Interviewer: The target is an SCP-2 sterol transfer family protein from Microbulbifer: MQLPDSVQERLRRIACSYPLARVQFSLPDACDFYVYVKGAPNDLEVVSEFGQTEEPALILVMANHTLSAILDGHLNARHAFLLGDVQYSGNTELAAALAGLFPAQSKEVSGL

The starting antibody Fv, numbered sequentially along each chain, is: VH: QVQLQESGPGLVKPSETLSLTCTVSGFTVSSQVWHWVRQAPGKGLEWLGVIDQSLTTDYNTPFTSRLTISVDTSKNQFSLKLSSVTAADTAVYYCAREYGIVLQHWGQGTLVTVSS VL: EIVLTQSPDFQSVTPKEKVTITCRASQSVEFFLHWYQQKPDQSPKLLIKHATKLNSGIPSRFSGSGSGTDFTLTINSLEAEDAATYYCQQSGSTPWTFGQGTKLEIK

Folding the sequences together gives this model.
């Protein structure tokens, strides 16, 4: 499983506040997977693995098309949470932090 | 593997408090989301309430004044107290673990009879 | 409160036949509809989560479909051990609610 580079960079940014936290993605129409960040502060690696982790800090539940729209920048993650398109269980602060990392992109291509 | 085991008195007198404990193995009780569900003899399932990792609770409407769900981290247990019971509270009580906003794991259930 | 109505309440069926059970929600629960199997004197067992996803360890003869308000559990080739009561359950909003149950018996 490979996440886009821009997604990986955003996930590395929260690793300092949530070290070793595993985030479970539960998708009704795709394979479940979980993500976490490991490594030294100057060499962080985002790991994504198919399946279910035993003690996730956070579980996110959404349709696969919702996840894709968030990762592509077509859907603001905070709005998706507020509208119920993404539901969660677990660490509320981590959920809010993740939602803040995925705004919608403007009509113009953002500068990288 | 997670295992959930309900325990408590099988007989409770009317007007008293029903008190049950769910003993958890396989997980730290404070890291998970826990539910109570009951089933009157010969009837369907009824959701009672939930307690999350922040110790925030949400109770089914008929029980908001009578129900308390709590966690004891020292014993790795969570508990249910239902006050002012009547015969209508006679049921099998299940504890359950939520994973992915669904009741993934269930205890074996314990029958509580409310009778004089 | 979201009411879940199952149909039928009871069905007696022959092994190897296809069985369908329906669940209708009084308002949309999106994909947050789940199916449980309960055998006599046992706790419920999760079969299908999020409307369509087969739970780990559940035989592939079980499947779920639907979204919103109308959902179906299907058993494609009924086995004798499938005699049980089946419940749908929604987690789209609190309070969480169950359907009234569907009892399957095997001839």
């Amino acid at each position: 499983m490979q996440l886009p580079d821009s997604v990986q960079e955003r996930l590395r940014r929260i690793a300092c506040s949530y070290p070793l936290a595993r985030v479970q993605f539960s998708l009704p129409d795709a394979c479940d997977f979980y993500v976490y960040v490991k490594g030294a502060p100057n060499d962080l690696e985002v790991v994504s693995e198919f399946g279910q982790t035993e003690e996730p800090a956070l579980i996110l539940v959404m349709a696969n098309h919702t996840l894709s729209a968030i990762l592509d920048g077509h859907l603001n993650a905070r709005h998706a949470f507020l509208l119920g398109d993404v539901q969660y269980s677990g660490n509320t602060e981590l959920a809010a932090a993740l939602a803040g990392l995925f705004p919608a992109q403007s009509k113009e291509v953002s500068g990288l | 593997q997670v295992q959930l085991q309900e325990s408590g008195p099988g007989l409770v007198k009317p007007s008293e408090t029903l008190s049950l404990t769910c003993t958890v193995s396989g997980f730290t009780v404070s890291s998970q989301v826990w539910h109570w569900v009951r089933q009157a003899p010969g009837k369907g399932l009824e959701w009672l309430g939930v307690i999350d990792q922040s110790l925030t609770t949400d109770y089914n409407t008929p029980f908001t004044s009578r129900l308390t769900i709590s966690v004891d981290t020292s014993k790795n247990q969570f508990s249910l107290k239902l006050s002012s019971v009547t015969a209508a509270d006679t049921a099998v009580y299940y504890c359950a673990r939520e994973y992915g906003i669904v009741l993934q794991h269930w205890g074996q259930g314990t029958l509580v009879t409310v009778s004089s | 409160e979201i009411v879940l109505t199952q149909s039928p309440d009871f069905q007696s069926v022959t092994p190897k036949e296809k069985v369908t059970i329906t669940c209708r929600a009084s308002q949309s629960v999106e994909f947050f509809l789940h199916w449980y199997q309960q055998k006599p004197d046992q706790s419920p067992k999760l079969l299908i989560k999020h409307a369509t996803k087969l739970n780990s360890g559940i035989p592939s003869r079980f499947s779920g479909s639907g979204s919103g308000t109308d959902f179906t559990l299907t058993i494609n080739s009924l086995e004798a051990e499938d005699a049980a009561t089946y419940y749908c359950q929604q987690s789209g909003s609190t309070p969480w609610t169950f359907g009234q149950g569907t009892k399957l018996e095997i001839k």

Designer: Every structure and binding effect here comes from computed models of the complex, not from measurement.

Interviewer: True or false: Q to N at heavy position 32, with K to Q at light position 53, strengthens binding.

Designer: False; predicted binding weakens. In the parent, light K53 forms a salt bridge with target D32, rests against P28 and hydrogen-bonds to the L27 and A30 backbones. Glutamine lacks the charge for that bridge, a plausible cost, though heavy Q32, which grazes target E54 and E55, is shortened too.

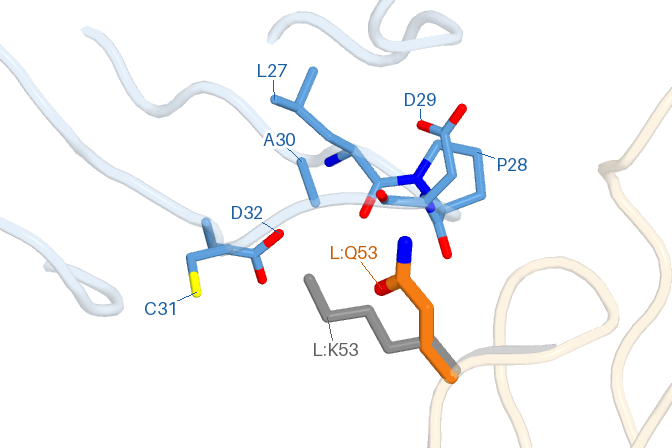
Light K to Q at position 53 by target L27, P28, A30 and D32, with the old side chain gray, the new orange and the target blue. Each close-up shows one of several predicted models, with close polar atoms joined by dashes; some don't hold up in repeat predictions, and the text doesn't count them.

Interviewer: Does Y to L at heavy 99, with K to H at light 49, help or hurt?

Designer: It hurts, by prediction. Heavy Y99 lies against target Q24, Q52, P56 and I59, and hydrogen-bonds to Q24 and the T53 backbone. Leucine has neither ring nor hydroxyl. Light K49 only brushes the target, so I suspect the tyrosine more.

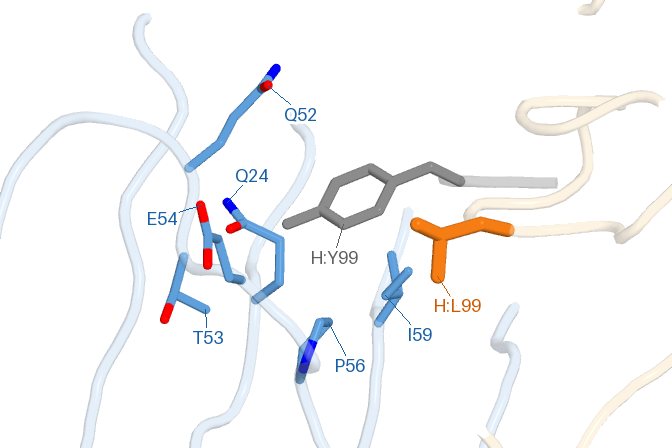
Heavy Y to L at position 99, near target Q24, P56 and I59.

Interviewer: Does S to L at heavy 31, with Y to N at heavy 99, make the binder less effective?

Designer: Yes, less effective in the model. Heavy S31 hardly reaches target E55. Asparagine at heavy 99 can hydrogen-bond, but is probably too short to span the tyrosine's contacts.

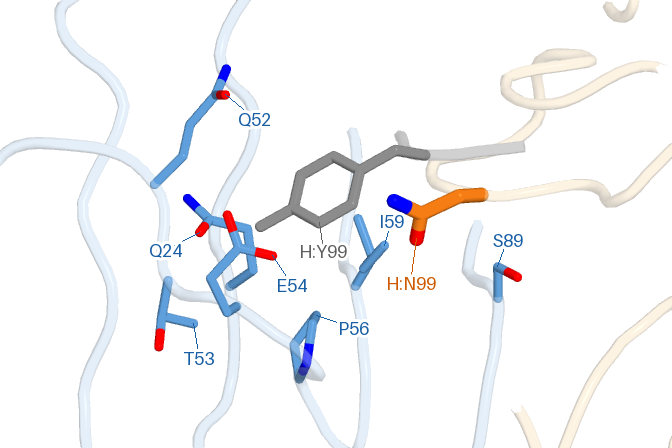
Heavy Y to N at position 99, near target Q24, T53 and I59.

Interviewer: With I to L at heavy 101 and F to E at light 31, is affinity lost or gained?

Designer: Predicted affinity is lost. Heavy I101 sits against target strand residues V61, Q87 and Y88, and light F31 against target P28. The variant has no reliable placement, but altered branching or a charge beside the nonpolar proline could spoil the fit.

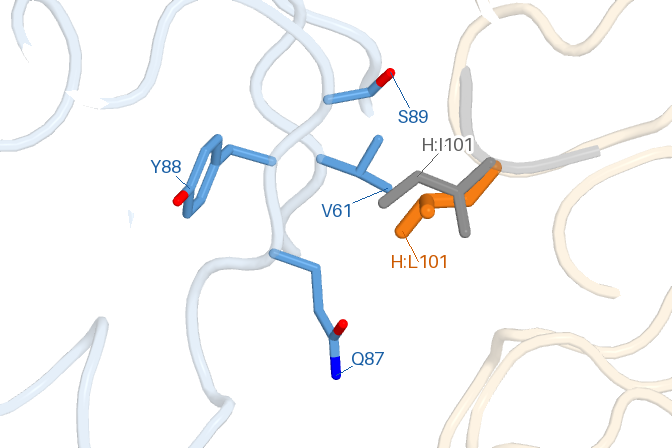
Heavy I to L at position 101, near target V61, Q87 and Y88.

Interviewer: Is G to Y at heavy 100, with E to R at light 30, an improvement?

Designer: No, a predicted regression. Light E30 lies near target D85, so reversing its charge might relieve repulsion. But heavy G100 skims target S26, I59 and V61, where a tyrosine may not have room.

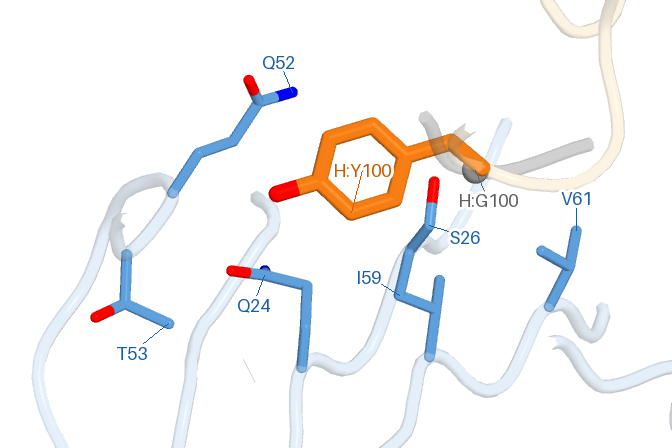
Heavy G to Y at position 100, near target S26, I59 and V61.

Interviewer: Would Y to F at heavy 99, with F to Y at light 31, disrupt binding?

Designer: Yes, modelled binding suffers. Heavy 99 keeps its ring but loses the hydroxyl, its side chain's hydrogen-bonding group, while light 31 gains one near target P28. Either swap could be responsible.

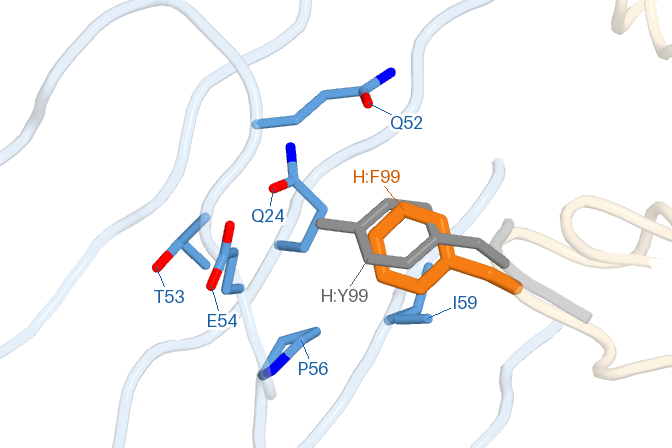
Heavy Y to F at position 99, near target Q24, Q52 and T53.

Interviewer: True or false: S to L at heavy 31, with I to F at heavy 101, strengthens binding.

Designer: False; it is computed to weaken. Leucine puts a greasy group near target E55, and phenylalanine adds bulk by target V61, Q87 and Y88. Without a dependable bound structure, the contacts cannot say which matters.

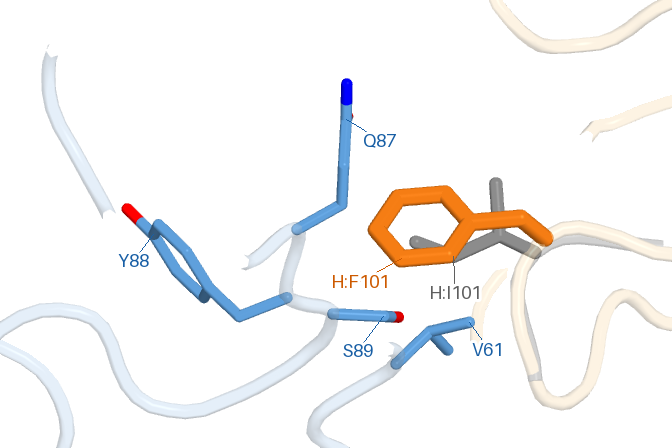
Heavy I to F at position 101, near target V61, Q87 and Y88.

Interviewer: Does Y to N at heavy 99, with G to N at heavy 100, help or hurt?

Designer: It hurts predicted binding. The tyrosine ring is gone again, and a polar amide at heavy 100 probably suits the nonpolar target I59 and V61 poorly.

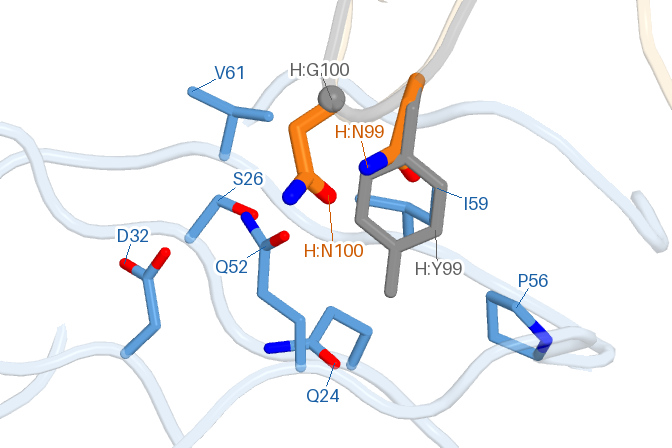
Heavy Y to N at position 99 and G to N at 100, near target Q24, I59 and V61.

Interviewer: Does S to Y at heavy 31, with G to A at heavy 100, make the binder less effective?

Designer: No, it is predicted to be far more effective, and becomes the parent. Heavy Y31 finds no lasting contact, and A100 skims target S26, I59 and V61 as glycine does. Elsewhere, heavy Q53 gains contact with target S89 and a hydrogen bond to the G90 backbone. Alanine may stiffen the loop while still fitting, but neither swap's own contacts explain the gain.

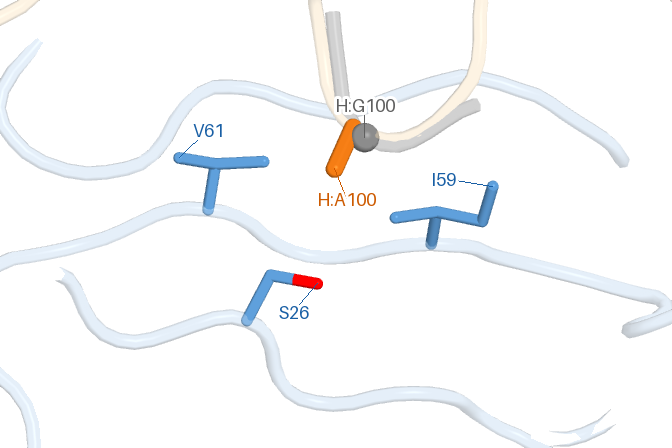
Heavy G to A at position 100, near target S26, I59 and V61.

Interviewer: With Q to H at heavy 53 and Y to R at heavy 99, does affinity fall or rise?

Designer: Expected affinity falls sharply. The swaps endanger both heavy Q53's hold on target S89 and G90 and the tyrosine's network. Flexible, charged arginine seems a poor substitute for a ring against target P56 and I59.

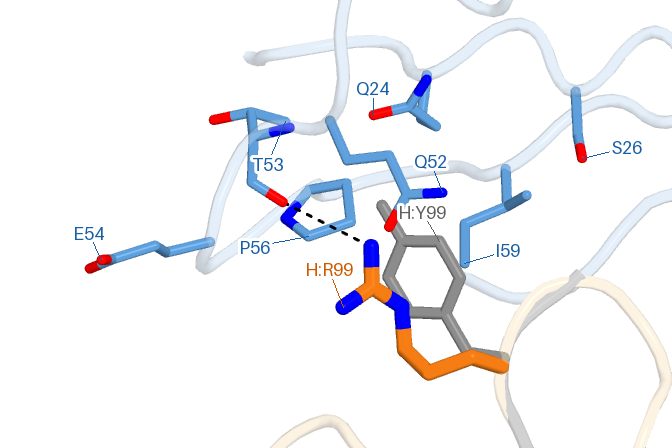
Heavy Y to R at position 99, near target Q24, P56 and I59.

Interviewer: Is Y to K at heavy 31, with I to F at heavy 101, an improvement?

Designer: Yes, a large predicted improvement, and this is the new parent. Heavy F101 reaches target Y88 as well as V61 and Q87, the two that isoleucine touches in the previous parent. Heavy K31 has no stable partner, though its charge may suit the acidic target E54 and E55. Heavy Q32 and the heavy T28 backbone gain hydrogen bonds to target E55, while heavy Q53 lets go of target S89 and G90. Phenylalanine also appears in a weaker variant, alongside heavy L31 and G100, so any benefit seems to depend on its company.

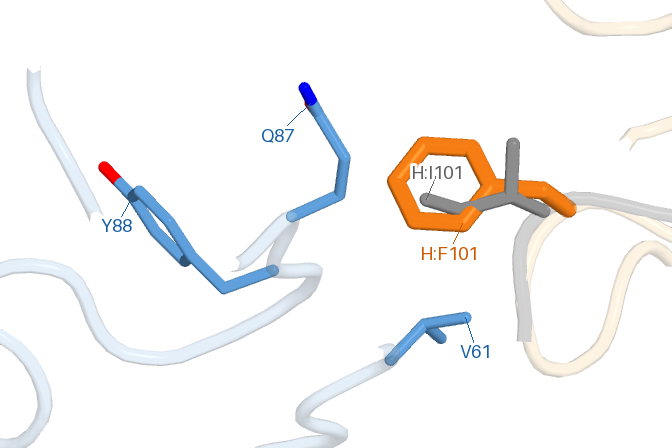
Heavy I to F at position 101, beside target V61, Q87 and Y88.

Interviewer: Would F to K at heavy 101, with F to V at light 31, disrupt binding?

Designer: Yes, severely in the model. Heavy K101 keeps target Q87 and Y88, even bonding to the Y88 backbone, but loses V61. In this parent light F31 covers target P28, V61, M62 and A63; valine reaches only P28. Hydrogen bonds to target E55 and Q52 also vanish. The new polar bond apparently cannot repay these losses.

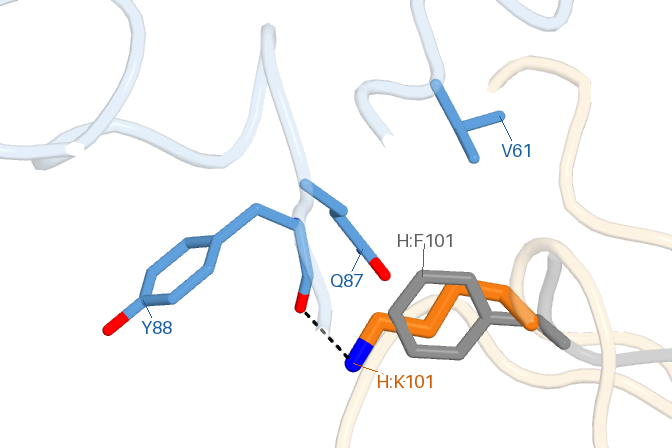
Heavy F to K at position 101, near target V61, Q87 and Y88.

Interviewer: True or false: E to R at heavy 98, with F to L at light 31, strengthens binding.

Designer: False; predicted binding is much weaker. Heavy R98 turns a glancing contact with target S89 into a hydrogen bond, but light L31 retains only target P28, suggesting that leucine lacks the ring's reach. Light K49 and T52 also lose their bonds to target Q52 and the P28 backbone.

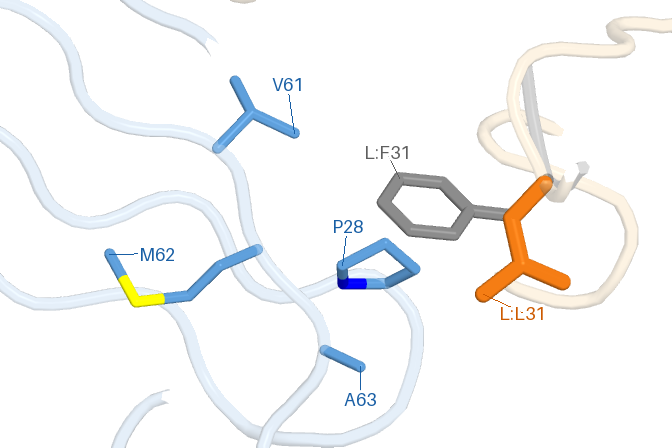
Light F to L at position 31, near target P28, V61, M62 and A63.

Interviewer: Does Y to S at heavy 99, with F to M at light 31, help or hurt?

Designer: It hurts greatly in the prediction, and no trustworthy arrangement emerges. Serine's hydroxyl probably sits too near the backbone to reach target Q24 and T53, and methionine lacks the flat face of light F31.

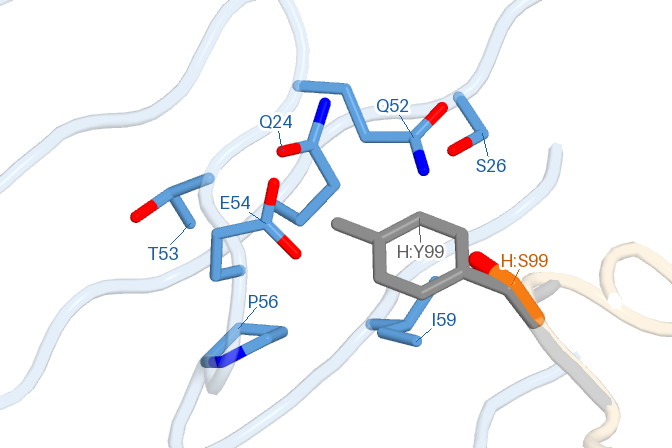
Heavy Y to S at position 99, near target Q24, T53 and P56.

Interviewer: Does F to N at heavy 101, with F to W at light 32, make the binder less effective?

Designer: Yes, far less, as modelled. Heavy N101 only grazes target V61 and Q87 and loses Y88, whereas light W32 meets target V61 and Q87 as before. That points toward the missing heavy ring, though the light K49 and T52 hydrogen bonds go too.

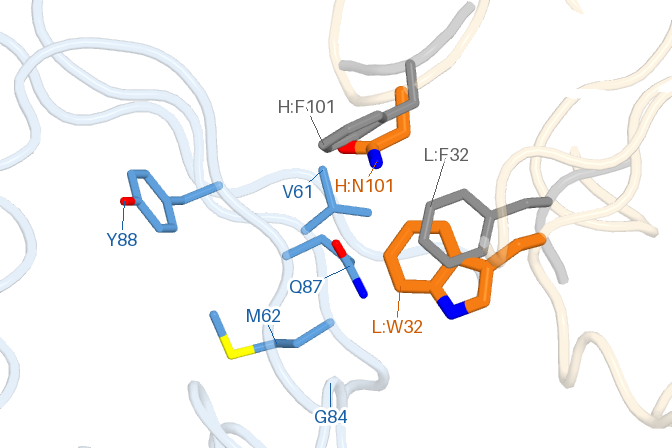
Heavy F to N at position 101 and light F to W at 32, near target V61, Q87 and Y88.

Interviewer: With Y to H at heavy 99 and K to M at light 49, is affinity lost or gained?

Designer: Much predicted affinity is lost. Histidine is aromatic and polar, but shorter than tyrosine. Light K49, a framework residue, hydrogen-bonds to target Q52 in this parent, and methionine cannot donate that bond. Both swaps may loosen the same patch.

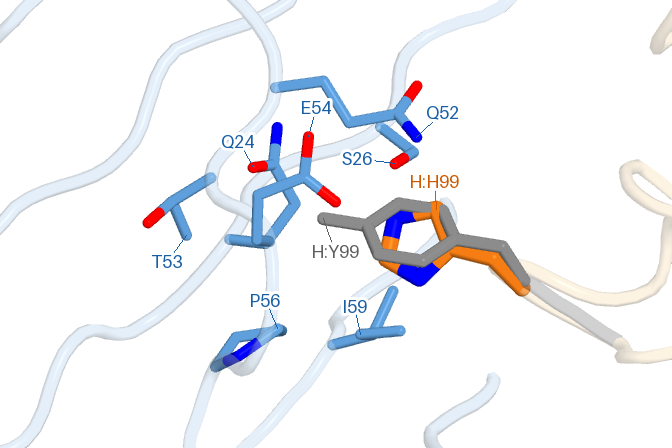
Heavy Y to H at position 99, near target Q24, Q52 and T53.

Interviewer: Is A to D at heavy 100, with F to P at light 31, an improvement?

Designer: No, a large computed regression. Aspartate would put a charge beside the nonpolar target I59 and V61. Proline removes the aromatic ring spanning target P28, V61, M62 and A63, and may bend the light loop.

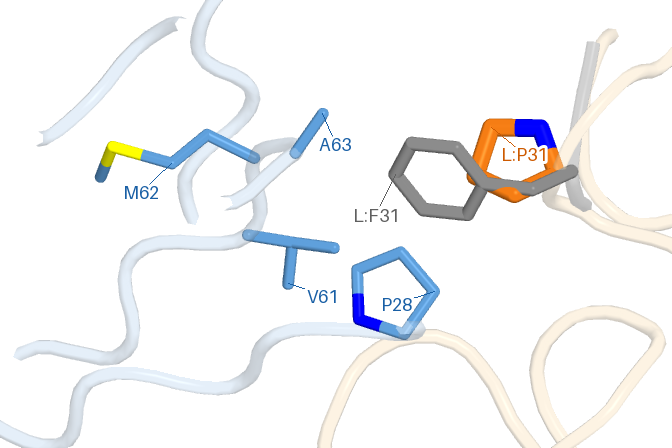
Light F to P at position 31, near target P28, V61, M62 and A63.

Interviewer: Would F to L at both heavy 101 and light 31 disrupt binding?

Designer: Yes, predicted binding drops steeply. Heavy L101 loses target Y88, and light L31 keeps only target P28. Light H50 picks up target V61, but hydrogen bonds to target E55, Q52 and P28 disappear. Being hydrophobic seems insufficient without the rings' breadth.

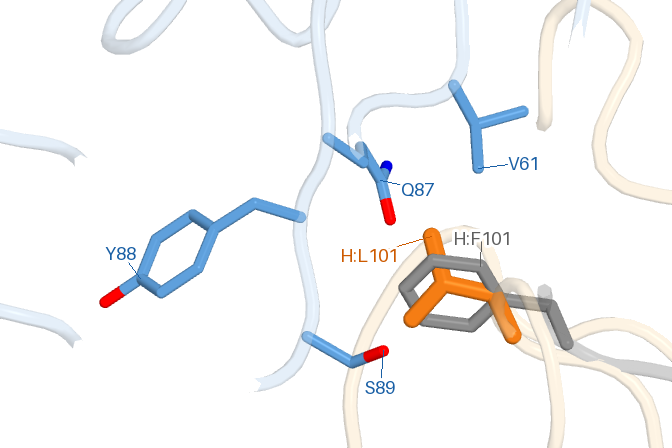
Heavy F to L at position 101, near target V61, Q87 and Y88.

Interviewer: Which design comes out best?

Designer: The one with S to K at heavy 31, G to A at heavy 100 and I to F at heavy 101, predicted to bind far better than the start: VH: QVQLQESGPGLVKPSETLSLTCTVSGFTVSKQVWHWVRQAPGKGLEWLGVIDQSLTTDYNTPFTSRLTISVDTSKNQFSLKLSSVTAADTAVYYCAREYAFVLQHWGQGTLVTVSS VL: EIVLTQSPDFQSVTPKEKVTITCRASQSVEFFLHWYQQKPDQSPKLLIKHATKLNSGIPSRFSGSGSGTDFTLTINSLEAEDAATYYCQQSGSTPWTFGQGTKLEIK

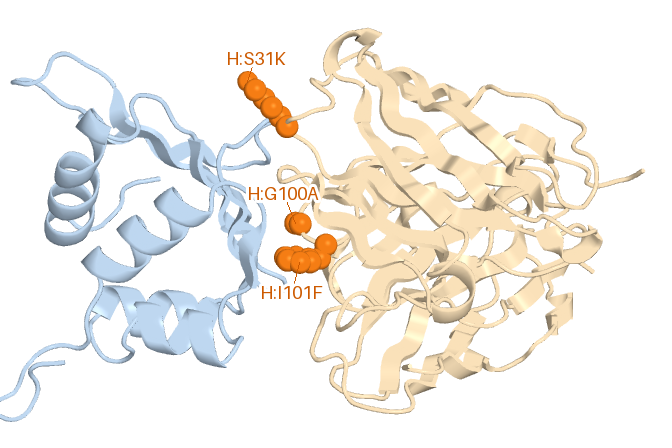
The whole final complex, target pale blue and binder pale orange, with side chains that differ from the start as orange spheres.

Interviewer: What does this target want from a binder?

Designer: The predictions favor aromatic rings around target V61: phenylalanine at heavy 101 reaching target Y88, another at light 31 reaching target P28, and a ring at light 32. They favor tyrosine at heavy 99, combining packing with bonds to target Q24 and T53, and a small alanine beside it at heavy 100.

Polar contacts complete the interface: heavy T28, Q32 and R97 hold the target's E54 and E55 loop, light K49 bonds to target Q52, and light K53 pairs with target D32. Because the swaps come in pairs, individual roles are inferred, but the predictions argue against replacing heavy Y99, putting bulk or charge at heavy 100, or giving up the rings at heavy 101 and light 31.